# A nanobody interface with a RidA family protein

An arginine on a surface helix marked the binding site on the target, a RidA family protein from an unclassified Micromonospora. In the starting model, the nanobody met it with an aspartate and aromatic side chains. All structures were predicted, and outcomes came from comparing those predictions, not from measurement.

Target sequence: MTITRANPEGLHSTPGYHHVTVVPAGRTAHLAGQCPLDADGTLVGADDVDAQVDQIARNALAALRSVGAGPEHVVRTVIYVVSTDQAVLAQVWRRLLASPLAAAFTTASTLLGVAQLGFTGQLVEVDVTAALPEVP

Starting nanobody: QVQLQESGGGLVQAGGSLRLSCAASGSTFNVYYRGWYRQAPGKEREQVAGIFKDGYTIYADSVKGRFTISRDNDTVYLQMNSLKPEDTAVYYCAAKSRRTDSSGGVITYWGQGTQVTVSS

Numbering was sequential along each chain, and every substitution was made in the binder, on the best design so far.

## The helix and its flanks

The first design carried K96T+S102I+G104N in CDR3. Lys96 had packed against target Ala98 and Ala102, Ser102 had touched target Thr4 and paired backbones with Arg5, and the Gly104 backbone had hydrogen-bonded to target Thr106. Predicted affinity declined sharply, and the starting design was kept. No reliable pose emerged to show which substitution mattered.

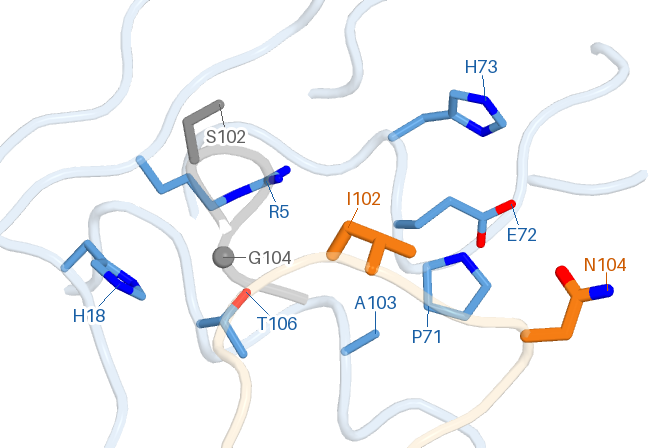
S102I+G104N on the earlier pose near target Arg5 and Thr106, with old side chains gray, new ones orange and target residues blue. Each close-up shows one of several predicted models, with close polar atoms joined by dashes; the text follows the consensus of the predictions, so the two can differ.

F52I replaced a CDR2 ring that lay against target Arg94 and Leu97. This binder was predicted to engage far less tightly than the starting design and could not be placed with confidence. Branched isoleucine may have been a poor substitute for a flat ring beside arginine.

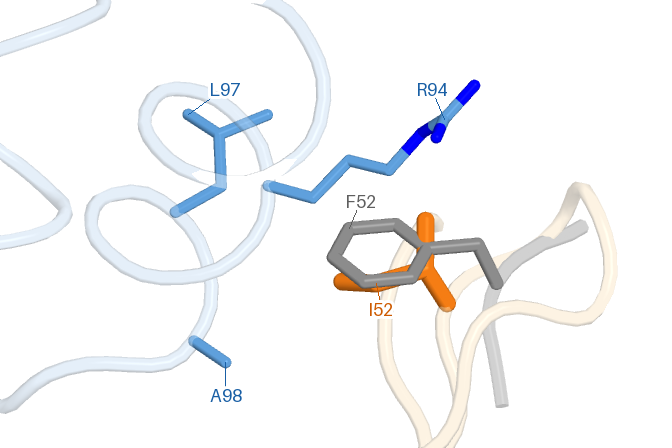
F52I beside target Arg94, Leu97 and Ala98.

Y59D+V106K altered Tyr59, whose backbone hydrogen-bonded to target Arg95, and Val106, which rested on target Ala103. Modeling suggested a large loss of affinity, so the starting design stood. The pose was uncertain, but burying a lysine charge against alanine could have contributed.

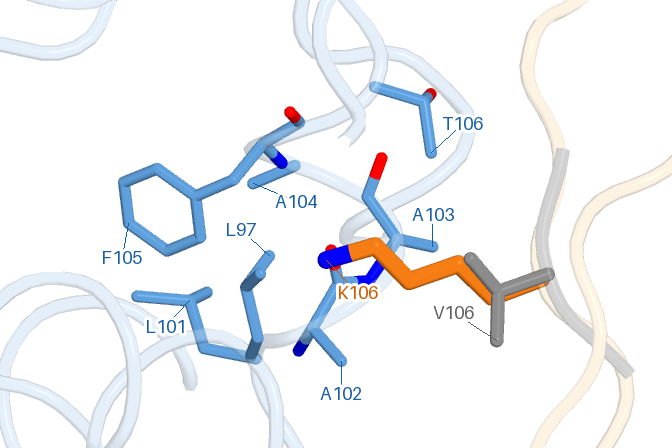
V106K on the earlier pose near target Ala102, Ala103 and Thr106.

Y32G+Y33F+F52L changed Tyr32, which packed against target Leu97 and hydrogen-bonded to its backbone, Tyr33, which touched target Ala98, and Phe52, beside target Arg94 and Leu97. In short, the prediction was far worse than for the starting design. No dependable pose remained, possibly because the rings at binder positions 32 and 52 had seated the nanobody on the helix.

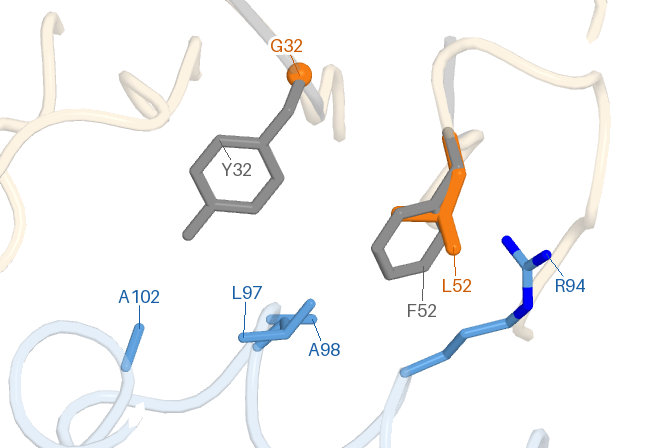
Y32G+F52L on the earlier pose near target Arg94 and Leu97.

## The surface around target Thr106

R98Y replaced a CDR3 arginine that only grazed target Pro15, Gly16 and Leu97. Predicted affinity improved, making this the best design so far. Binder Tyr98 packed against target Gly16 and Thr106, although binder Lys96 lost contact with target Ala102. Glycine leaves its backbone exposed, and a ring probably covered that surface better than a flexible, charged chain.

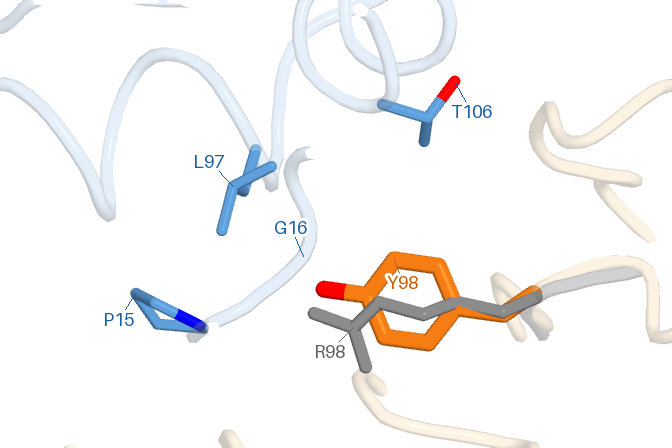
R98Y among target Pro15, Gly16, Leu97 and Thr106.

F29S+Y33F+V106I changed Phe29, which had no stable target contact, along with Tyr33 and Val106, which touched target Ala98 and Ala103, respectively. This binder was predicted to engage more tightly than the best design so far and was carried forward. Phe33 stayed on target Ala98, while Ile106 reached target Ala102, Ala103 and Thr106. Binder Tyr37 and Lys96 lost hydrogen bonds to the target backbone. Broader packing by isoleucine may have compensated, but no substitution was tested alone.

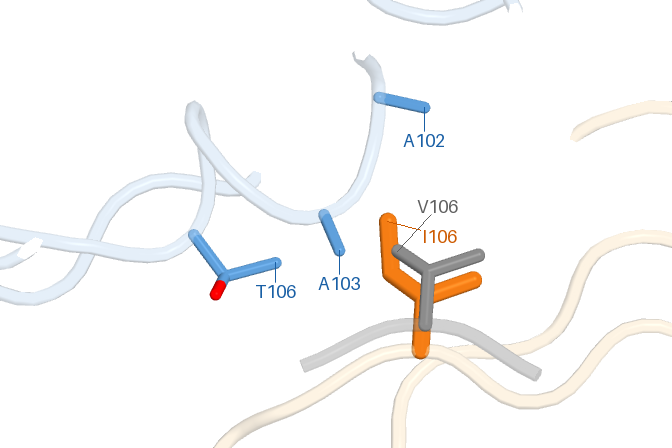
V106I beside target Ala102, Ala103 and Thr106.

## Target Arg94 and the N-terminal strand

Y56E+K96S+S102Q replaced Tyr56 on target Arg94, Lys96 on target Ala98, and Ser102 on target Thr4 and Arg5. Modeling suggested that the binder lost much of its affinity, and the design was dropped. It had no trustworthy pose. Glutamate can pair with arginine, but any such benefit may have been outweighed by lost packing.

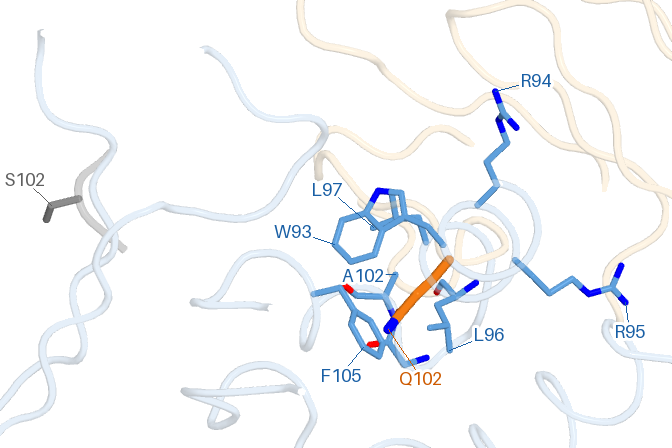
S102Q on the earlier pose, with target Arg94, Leu97 and Ala102 drawn.

F52Y+S103Y enlarged Phe52, then against target Arg94 and Ala98, and Ser103, whose backbone hydrogen-bonded to target Arg5. The computed verdict was far worse, leaving the best design so far unchanged. The binder's placement was unresolved, and either the added hydroxyl or the new ring might have crowded the interface.

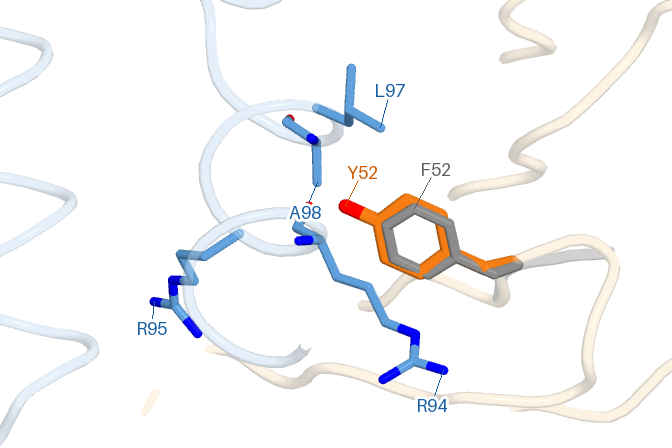
F52Y on the earlier pose near target Arg94 and Ala98.

## CDR3 and its neighboring loops

K96F+Y98F changed Lys96, on target Ala98, and Tyr98, on target Gly16 and Thr106. Predicted affinity improved, and this became the best design so far. Both phenylalanines kept those contacts, and binder Phe98 added target Leu97. The backbone hydrogen bond to target Thr106 shifted from binder Gly104 to Gly105. Shedding a charge and a hydroxyl plausibly suited this largely nonpolar patch, although the two effects were not separated.

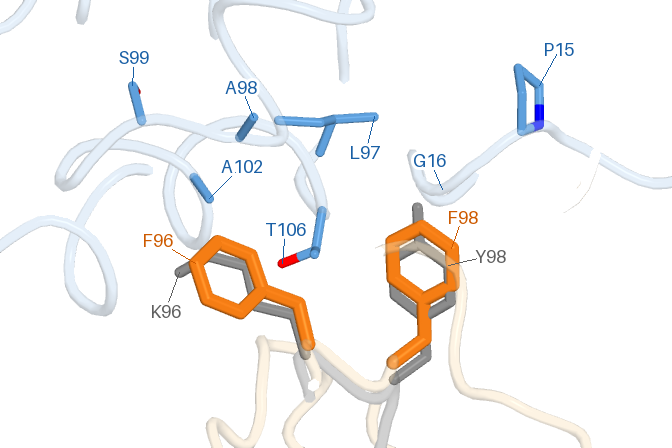
K96F+Y98F among target Gly16, Leu97, Ala98 and Thr106.

T108I altered a threonine with no persistent target contact. This binder was expected to engage about as tightly as the best design so far, and it was not adopted. Ile108 likewise made no lasting contact, which probably explained the result. Elsewhere, binder Phe96 gained target Ala102 and binder Ile106 lost target Thr106.

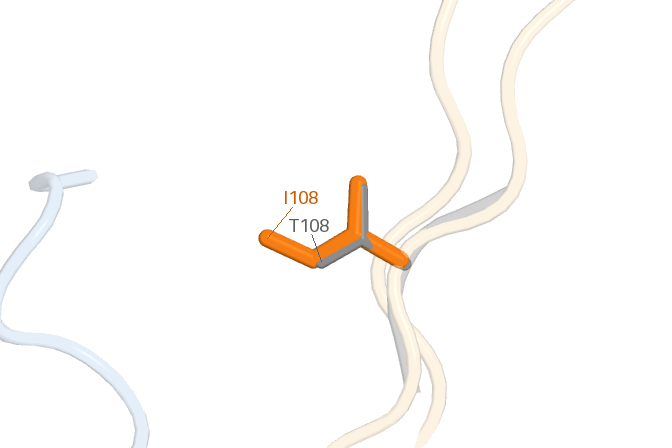
T108I, with no target residue close enough to draw.

Y32W+F96S replaced Tyr32, packed and hydrogen-bonded at target Leu97, and Phe96, on target Ala98. Modeling suggested a steep loss of affinity, and the pair was discarded. No credible pose was found. Tryptophan lacks the tyrosine hydroxyl and serine offers little nonpolar surface, so either could have been responsible.

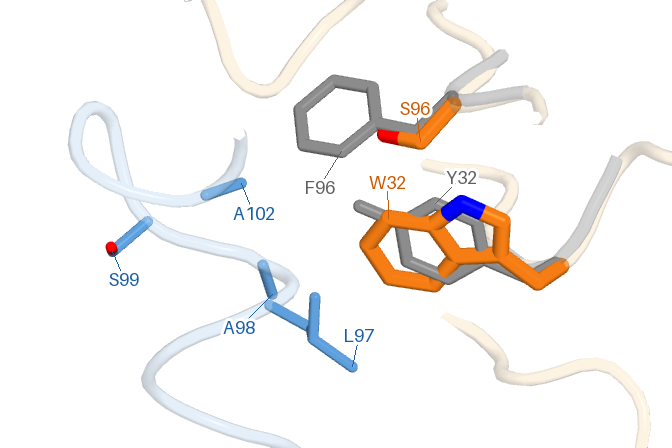
Y32W+F96S on the earlier pose near target Leu97 and Ala98.

F98L+S102H+G104L changed Phe98, on target Gly16, Leu97 and Thr106; Ser102, on target Thr4 and Arg5; and Gly104, which brushed target Arg5, His18 and Thr106. Put briefly, the prediction was far worse than for the best design so far. Leu98 kept only target Gly16. His102 packed against target Arg5 and His18 and hydrogen-bonded to the latter, but the backbone pairing disappeared. Leu104 reached target Ile3, Arg5 and Glu72. Binder Phe96 again gained target Ala102, and binder Ile106 lost target Thr106. The new contacts apparently did not offset the lost ring and strand pairing.

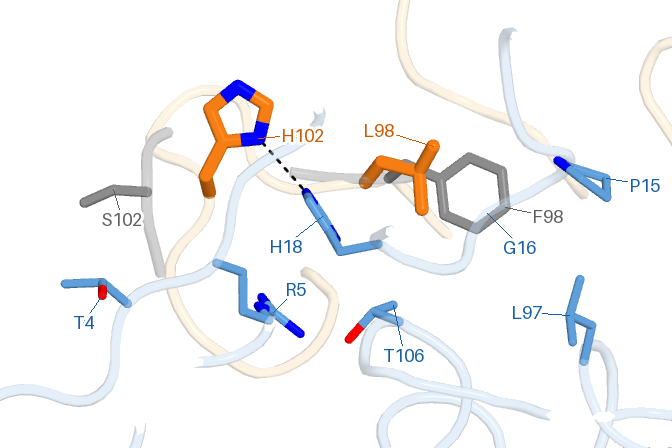
F98L+S102H near target Arg5, Gly16 and His18.

Y32A+F98Q removed the Tyr32 ring from target Leu97 and the Phe98 ring from target Gly16, Leu97 and Thr106. Predicted affinity fell far below that of the best design so far. No firm pose resulted, perhaps because alanine and glutamine covered the target leucine poorly.

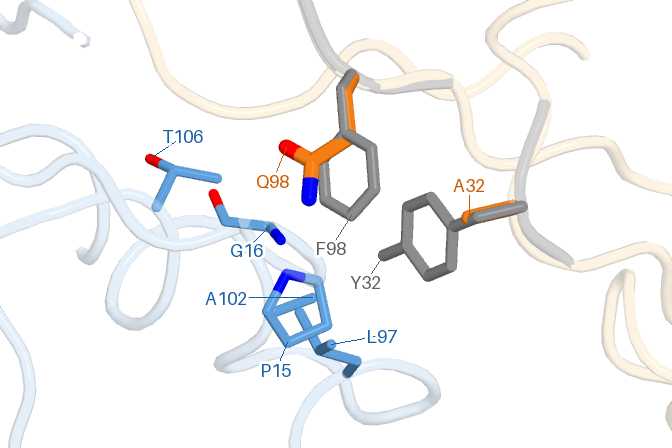
Y32A+F98Q on the earlier pose near target Gly16, Leu97 and Thr106.

Y56H+F98L+S103K changed Tyr56 on target Arg94, Phe98 on its same patch, and Ser103, bonded through its backbone to target Arg5. This binder was predicted to engage less tightly and was not kept. His56 and Lys103 preserved their predecessors' contacts, but Leu98 again held only target Gly16, and binder Asp54 lost its salt bridge to target Arg94. Either loss could have contributed.

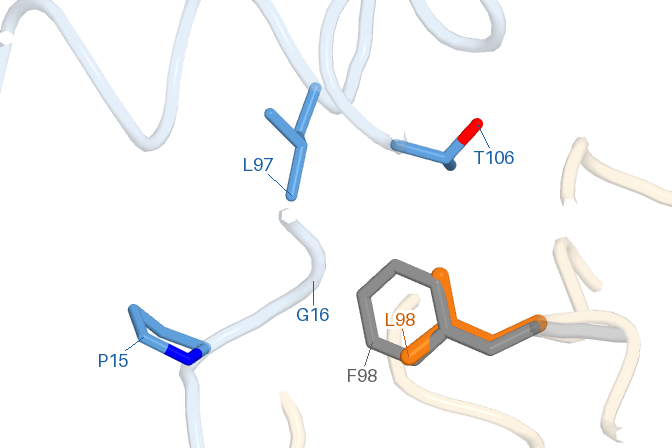
F98L among target Pro15, Gly16, Leu97 and Thr106.

Y32L+Y56F+G104I altered Tyr32 at target Leu97, Tyr56 at target Arg94, and Gly104, which lightly touched target Arg5, His18 and Thr106. Modeling suggested a large loss of affinity relative to the best design so far. Without a reliable pose, contacts could not explain it, though removing the Tyr32 hydroxyl or stiffening CDR3 were possible causes.

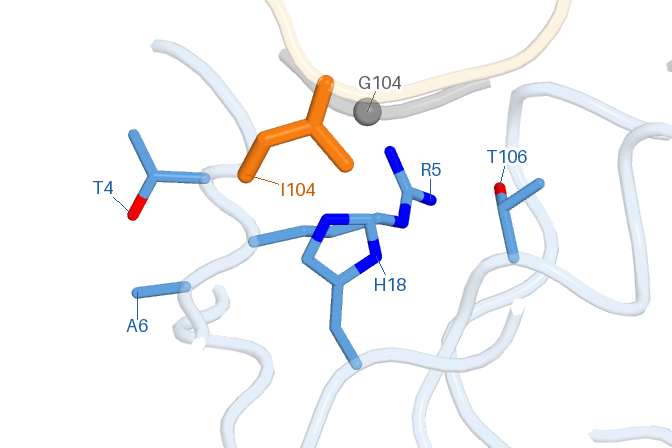
G104I on the earlier pose near target Arg5, His18 and Thr106.

## The whole interface

The best design overall emerged from K96F+Y98F and differed from the start by F29S+Y33F+K96F+R98F+V106I. It was predicted to bind far better than the starting nanobody, with a confidently modeled interface.

Final nanobody: QVQLQESGGGLVQAGGSLRLSCAASGSTSNVYFRGWYRQAPGKEREQVAGIFKDGYTIYADSVKGRFTISRDNDTVYLQMNSLKPEDTAVYYCAAFSFRTDSSGGIITYWGQGTQVTVSS

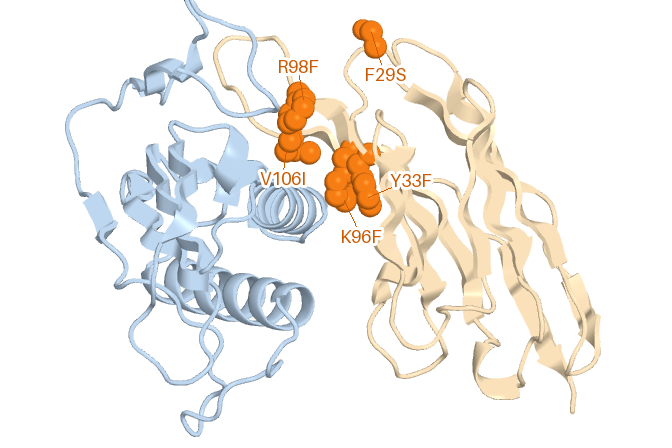
The final complex, with the target pale blue, the binder pale orange and side chains that differ from the start as orange spheres.

The predictions favored aromatic cover along the target helix: binder Phe52 and Tyr56 against target Arg94, with binder Asp54 supplying the opposite charge, binder Tyr32 at target Leu97, and binder Phe33 and Phe96 on target Ala98. The clearest gain, isolated by a single substitution, came from a ring at binder position 98 over target Gly16 and Thr106. The favored CDR3 also placed nonpolar Ile106 on target Ala102 and Ala103, and kept small residues at binder positions 102 to 105, where backbone hydrogen bonds reached target Arg5 and Thr106.

The predictions disfavored trading binder Phe52 for isoleucine. Designs that replaced binder Tyr32, removed the ring at 98, put a small polar residue at 96 or lysine at 106, or enlarged 102 to 104 also fared poorly, although that evidence came only from combined substitutions.